Designing a minibinder for a SiaC family protein

A lone tyrosine sits on a loop of the target, in a site it shares with a leucine, a few small polar side chains and a run of acidic residues. The target is a SiaC family regulatory phosphoprotein domain-containing protein from Bacteroidota, and its partner is an 80-residue minibinder. Nothing here is measured: all structures and binding effects are computational predictions.

Target sequence: MQNLFIEGTDTTPLIDFYTNGKLLIKGRSLPEDVHKFYEPVFYWIKKLEAETVKFDVKMEYINTSSTKKILNLLIELENNTNIKNIEINWFYEDDDFDMLDLGEMYEINLERSTFTLIETVDLF

Starting binder: GEEERLEELKEDLQVIRNKIERALDTPDVPRYLKKLRRNLSFLEVAAKGLKPENGEEIRKTVEELREKVDKIEEEYKASQ

Predicted complex (target, then binder):
Amino acid sequence: MQNLFIEGTDTTPLIDFYTNGKLLIKGRSLPEDVHKFYEPVFYWIKKLEAETVKFDVKMEYINTSSTKKILNLLIELENNTNIKNIEINWFYEDDDFDMLDLGEMYEINLERSTFTLIETVDLF
Amino acid sequence: GEEERLEELKEDLQVIRNKIERALDTPDVPRYLKKLRRNLSFLEVAAKGLKPENGEEIRKTVEELREKVDKIEEEYKASQ
């Protein structure tokens, strides 16, 4: 199993995932085909064998179809029985109440992840 | 396919339209409007691969929403 790297574009986020459980998603998500973009990301998460995951989420914009996909990605981490500890760090800019509200919505839908909302200045 | 992509872009633009309609109720109106303009630009870029008539429909909606943002900004400034 290798690290997963997908370079960010204007409409798709950077994916920077390490087999030791250090995960980063950053940028904007409005892909032309949301299923096609995220399929390799789901496949990778299903095979991850790290005991601890630390997932930093730094999103500037998430469109409607990506909102559901990213929640399902977080749930997929919880469904992976290899992973004993899941830390999710949700970064949002101060005054970005839309991104804060989305993070709170994700937190409510997760069962065993430690979900931390991290307010920042000048995240992008 | 293209019809599905077109419908997703329309849905995303409708979400932004709803946010524009409530923008004056946010704690930092100028910053919120700046974010909405930025998000409209992302959607405009996302539409570039569509057939000409479908891309034009999206571009027209983006411009309509930009005009609404401008009007809200004018209303906000007049109230300060």

On the binder's first helix, Asp12 hydrogen bonds to target Asn63 and Thr64. On its second, Phe42 lies against the tyrosine, target Tyr61, while Arg31 and Lys35 face the target's acidic stretch from Glu93 to Asp98. A script chooses the binder mutations and applies them to the current lead, initially the starting binder.

The first design combines p.Asp28Ser and p.Arg38Tyr. Binder Asp28 sits in a loop near the like charge of target Asp95, and Arg38, on the second helix, forms a salt bridge with target Glu60. The variant's predicted binding parallels that of the current lead. Ser28 rests against target Asp95, but Tyr38 finds no lasting partner, so relieving a repulsion may offset losing an attraction. Neither mutation is kept.

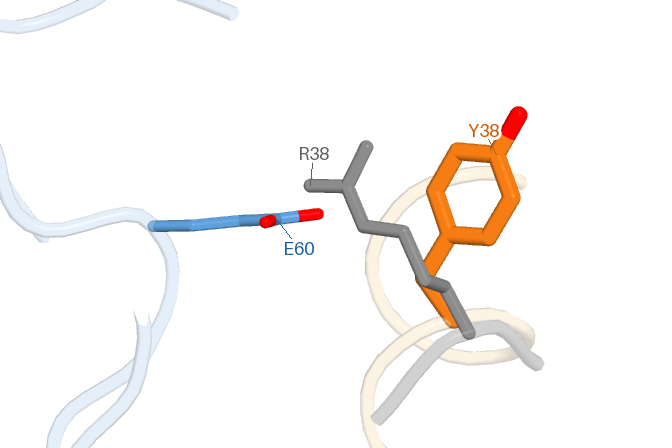
Binder p.Arg38Tyr beside target Glu60, with the old side chain gray, the new one orange and target residues blue. Dashes in these pictures mark polar contacts in a single prediction; the discussion ignores those that don't recur across predictions.

Next come p.Lys19Arg and p.Ala46Phe. Binder Lys19, on the first helix, pairs with target Asp98, and Ala46, on the second, touches target Leu30. Against the current lead, the prediction is far weaker binding. Arg19 keeps the salt bridge and Phe46 spreads over target Leu30, Pro31 and Glu32, but binder Asp12 loses its hydrogen bond to target Asn63. The ring may nudge the binder out of position, though the two mutations are not tested apart.

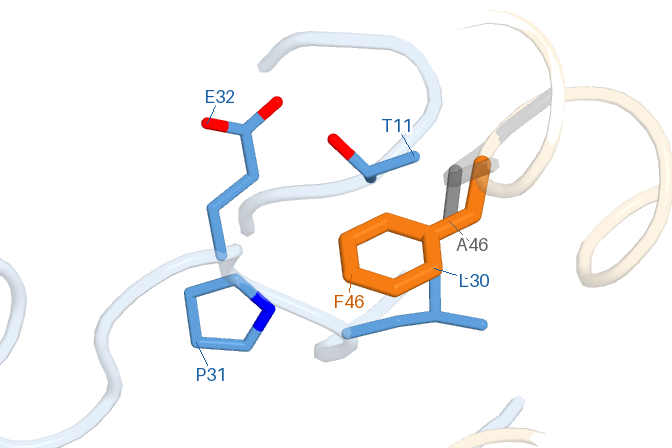
Binder p.Ala46Phe with target Thr11, Leu30, Pro31 and Glu32.

Another design pairs p.Arg31Lys with p.Ala46Lys. Binder Arg31 forms salt bridges with target Glu93, Asp94 and Asp95, while Ala46 meets target Leu30. This binder is predicted to engage the target about as tightly as the current lead, which stays. Lys31 holds target Asp94 and Asp95 but not Glu93. Lys46 lies along target Leu30 and hydrogen bonds to the backbone of Pro31, suggesting that a long side chain can fit here if it is slender and flexible.

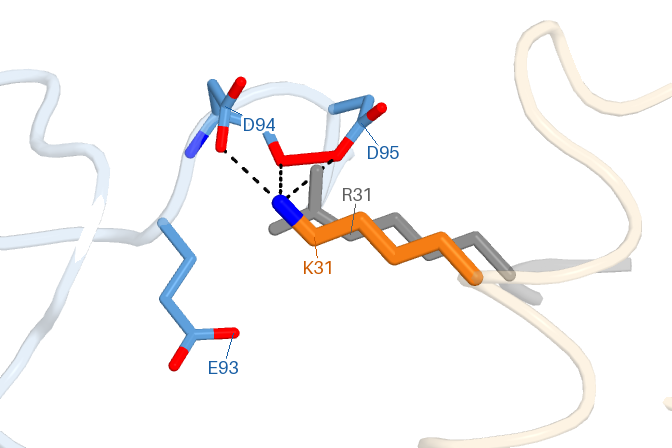
Binder p.Arg31Lys with target Glu93, Asp94 and Asp95.

On its own, p.Ala46Glu puts an acid where the binder's methyl group meets target Leu30. Computed affinity falls sharply relative to the current lead. Glu46 still touches that leucine, but binder Asp12 loses its bond to target Asn63, and binder Lys35 switches acidic partners. A negative charge may be unwelcome beside a hydrophobic residue on an already acidic surface.

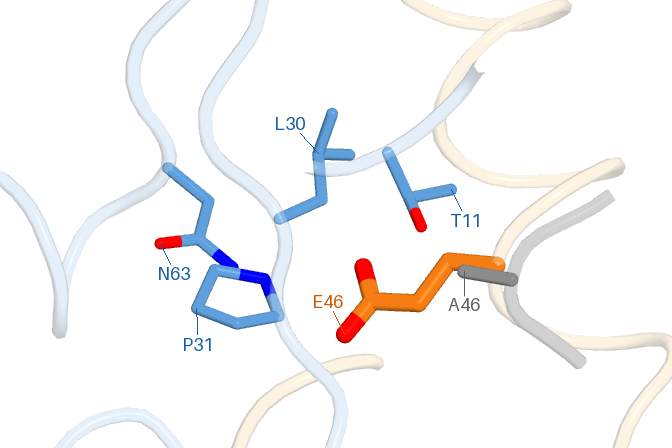
Binder p.Ala46Glu with target Thr11, Leu30, Pro31 and Asn63.

Both p.Phe42Met and p.Val45Arg alter the second helix. Binder Phe42 nestles among target Arg28, Leu30, Glu60 and Tyr61, while Val45 grazes target Asp10 and Thr11. In predicted binding, the variant underperforms the current lead. Met42 loses touch with target Glu60, and Arg45 gains a salt bridge to target Asp10 but approaches the positive target Arg28. The bond from binder Asp12 to target Asn63 also goes. The missing ring, the repulsion or both could be responsible.

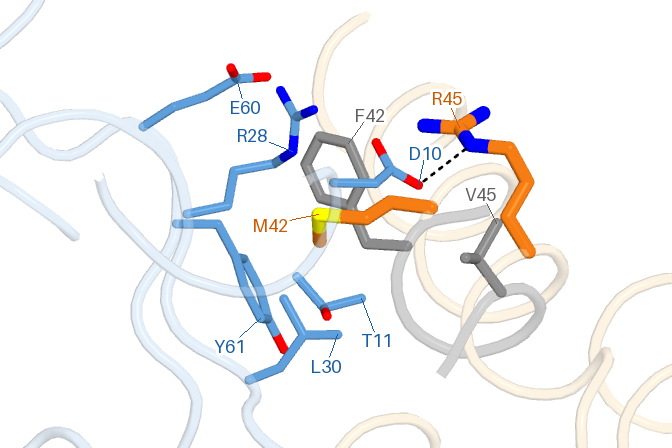
Binder p.Phe42Met and p.Val45Arg with target Asp10, Thr11, Arg28, Leu30, Glu60 and Tyr61.

With p.Asp12Asn and p.Phe42His, the binder acid that bonds to target Asn63 and Thr64 becomes an amide, and the ring against target Leu30 and Tyr61 becomes smaller and more polar. Compared with the current lead, modelled binding is far weaker. The binder cannot be placed reliably, so there are no contacts to interpret. Disturbing two neighboring anchors at once is a plausible cause.

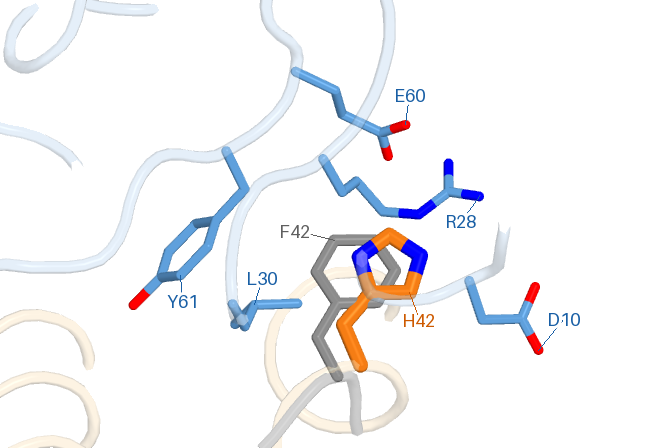
Binder p.Phe42His with target Asp10, Arg28, Leu30, Glu60 and Tyr61.

The first helix now receives p.Glu8Thr and p.Asp12Val. Binder Glu8 only brushes target Ser65, whereas Asp12 bonds to target Asn63 and to both the side chain and backbone of Thr64. This binder is expected to hold the target much less tightly than the current lead does. It shifts, bringing Thr8 onto target Leu30 and Val12 onto target Tyr61, while binder Lys19 leaves target Asp98. Valine's side chain cannot hydrogen bond, which may let the helix slide.

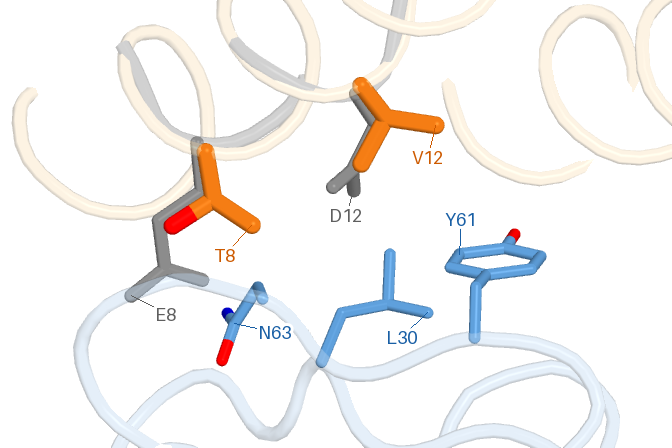
Binder p.Asp12Val and p.Glu8Thr with target Leu30, Tyr61 and Asn63, the old binder overlaid on the new pose.

The single mutation p.Ala46His replaces the binder's small contact with target Leu30. Predicted affinity drops far below that of the current lead. His46 bonds to the backbone of that leucine and touches target Glu32, yet binder Asp12 again loses its bond to target Asn63. Phenylalanine, glutamate and histidine at binder position 46 all come with this loss, while lysine does not, so a ring or an acid here may unsettle the interface further along.

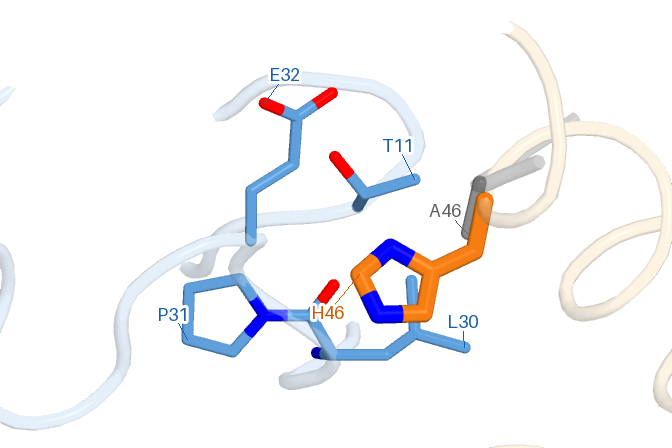
Binder p.Ala46His with target Thr11, Leu30, Pro31 and Glu32.

Together, p.Asp12Met and p.Lys19Gln neutralize the binder's partner for target Asn63 and Thr64 and its partner for target Asp98. The variant's computed binding falls far short of the current lead's. The binder settles differently, with Met12 against target Leu30, Tyr61 and Asn63, and Gln19 hardly reaching target Asp98. New hydrophobic contact seems a poor substitute for the lost polar links.

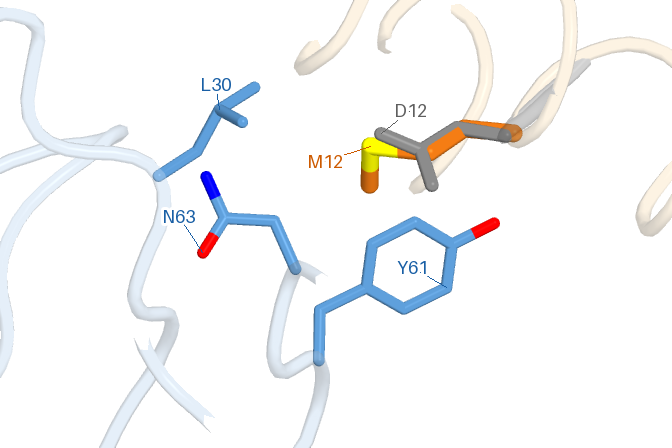
Binder p.Asp12Met with target Leu30, Tyr61 and Asn63, the old binder overlaid on the new pose.

In p.Lys35Arg, the second-helix lysine that pairs with target Asp96 and Asp98 becomes arginine. Against the current lead, the prediction is stronger binding. Arg35 forms salt bridges with target Glu93, Asp95 and Asp96 and bonds to the backbone of Asp95. Since the charge is unchanged, the gain probably comes from arginine's broad guanidinium group, which can serve several acceptors at once. This design becomes the current lead.

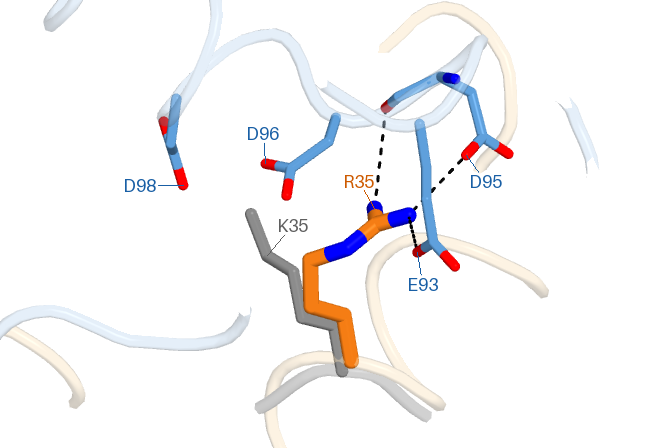
Binder p.Lys35Arg with target Glu93, Asp95, Asp96 and Asp98.

The next design adds p.Leu9Arg and p.Lys19Arg to the first helix. Binder Leu9 has no regular target partner, and Lys19 pairs with target Asp98. This binder is predicted to engage the target more tightly than the current lead does, and both mutations carry forward. Arg9 hydrogen bonds to the backbone of target Leu30, Arg19 keeps the salt bridge, and binder Leu43 now touches target Leu30. The new backbone bond is an appealing explanation, but either arginine could contribute.

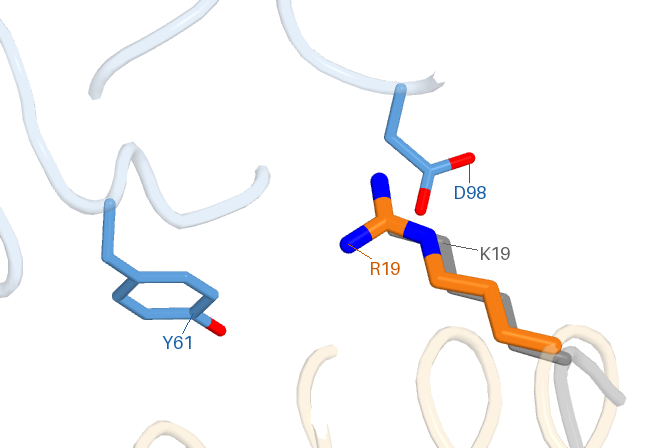
Binder p.Lys19Arg with target Tyr61 and Asp98.

On the same helix come p.Arg5Ser and p.Glu11Gln. Binder Arg5 forms a salt bridge with target Glu32, while Glu11 by now makes no persistent contact. Modelled affinity roughly matches the current lead's, and neither mutation is kept. Ser5 only skims target Glu32, as Gln11 does target Thr64. The salt bridge near the binder's tip may be worth little, or removing an acid may compensate.

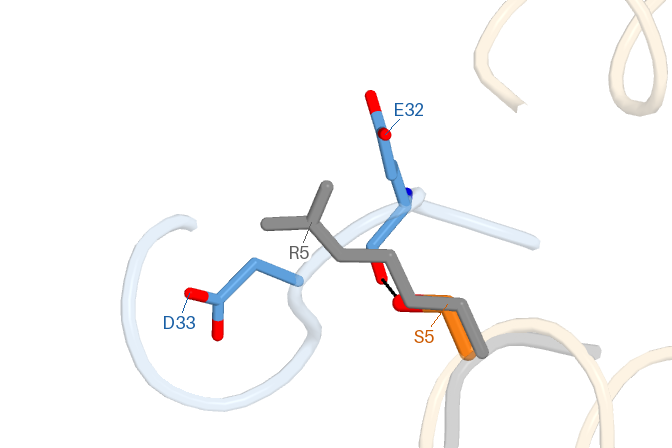
Binder p.Arg5Ser with target Glu32 and Asp33.

With p.Arg9Lys and p.Arg31Glu, the binder changes the arginine bonded to the backbone of target Leu30 and the one paired with target Asp94 and Asp95. The variant underperforms the current lead in predicted binding. Neither new side chain keeps a stable contact. Lysine may lack the reach, and glutamate is probably repelled by the acidic loop, but their shares of the loss are unknown.

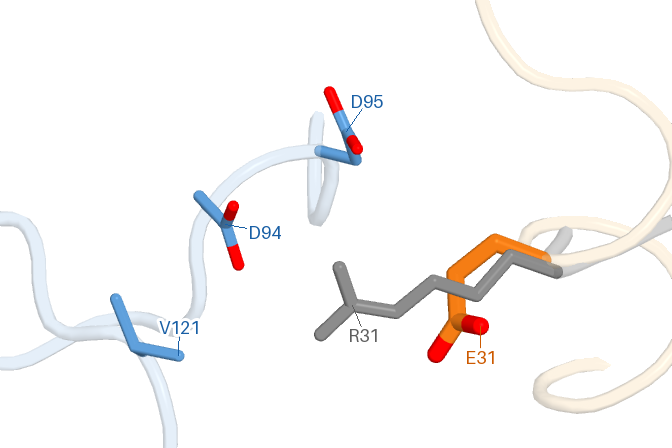
Binder p.Arg31Glu with target Asp94, Asp95 and Val121.

The pair p.Glu11Ile and p.Leu43His spans both helices. Binder Glu11 lacks a regular partner, and Leu43 leans on target Leu30. Compared with the current lead, computed binding is stronger. Ile11 sits against target Thr64, while His43 keeps the leucine contact and both touches and hydrogen bonds to target Tyr61. Isoleucine may suit threonine's methyl group, and histidine offers tyrosine a ring that is also a polar partner. Either could explain the gain, and both carry forward.

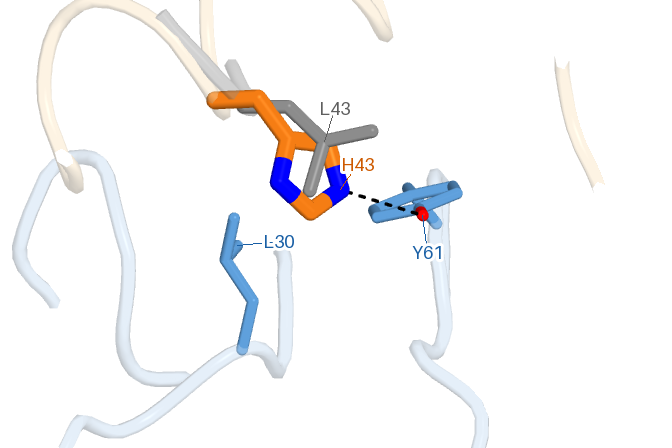
Binder p.Leu43His with target Leu30 and Tyr61.

The second helix next takes p.Asn39Trp and p.Gly49Asn. Binder Asn39 rests on target Tyr61, and Gly49 scarcely meets target Glu32. This binder is expected to hold on about as tightly as the current lead, which stays. Trp39 touches target Tyr61 and Asp98, while Asn49 remains peripheral. The large ring's added contact is with an acid, which may offer it little.

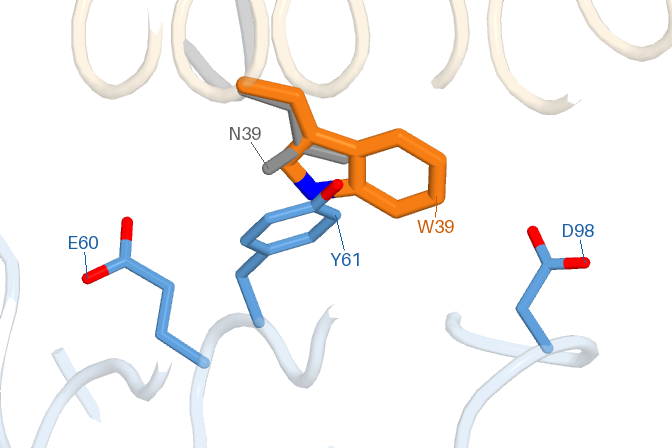
Binder p.Asn39Trp with target Glu60, Tyr61 and Asp98.

In the loop between these helices, p.Thr26Val changes a binder residue lying against target Phe97. Predicted affinity is about level with the current lead's, so threonine stays. The similarly shaped valine makes the same contact, suggesting that the hydroxyl matters little.

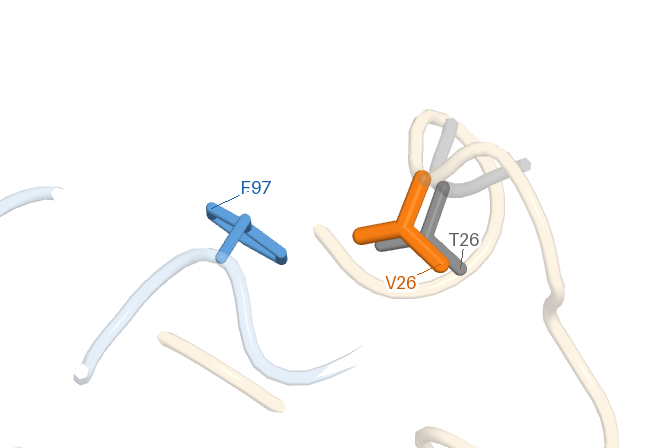
Binder p.Thr26Val with target Phe97.

On the first helix, p.Arg22Val replaces a binder arginine with no lasting target contact. The variant's modelled binding parallels the current lead's, and it is not adopted. Valine finds no partner either, as would be expected of a position outside the working interface.

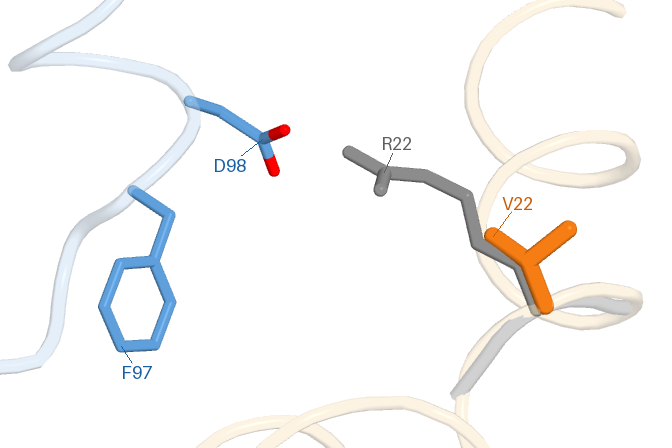
Binder p.Arg22Val with target Phe97 and Asp98.

The best design overall carries p.Leu9Arg, p.Glu11Ile, p.Lys19Arg, p.Lys35Arg and p.Leu43His. Its predicted binding is far better than the starting binder's, and its interface is modelled with confidence.

Final binder: GEEERLEERKIDLQVIRNRIERALDTPDVPRYLKRLRRNLSFHEVAAKGLKPENGEEIRKTVEELREKVDKIEEEYKASQ

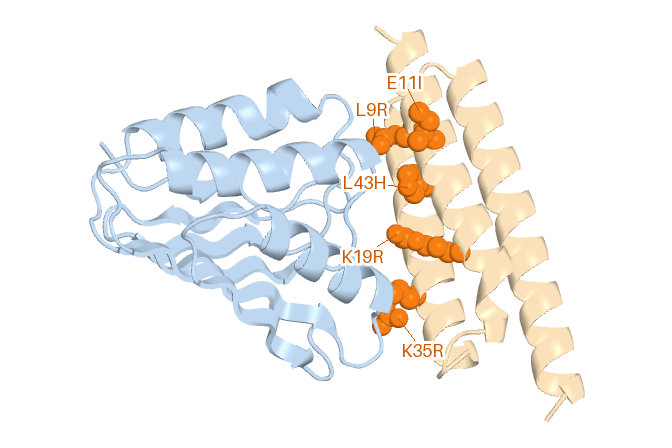
The final complex, with the target pale blue, the binder pale orange and side chains that differ from the start as orange spheres.

Against this target, the predictions favor positive side chains facing the acidic stretch, at binder positions 19, 31 and 35. Arginine at 35 is the only improvement traced to a single mutation, while lysine appears tolerable at 31. They also favor keeping binder Asp12 for its hydrogen bonds to target Asn63 and Thr64. Every design replacing it fares far worse, although each carries a second mutation.

Around target Leu30 and Tyr61, the favored binder has phenylalanine at 42, histidine at 43 and an arginine at 9 that reaches the target backbone, with isoleucine at 11 against target Thr64. These preferences all come from paired changes. Binder positions 5, 22, 26, 39 and 49 look more forgiving. The predictions argue against rings or acids at binder position 46, where alanine suffices, and more tentatively against an acid at 31 or a hydrophobic side chain at 12.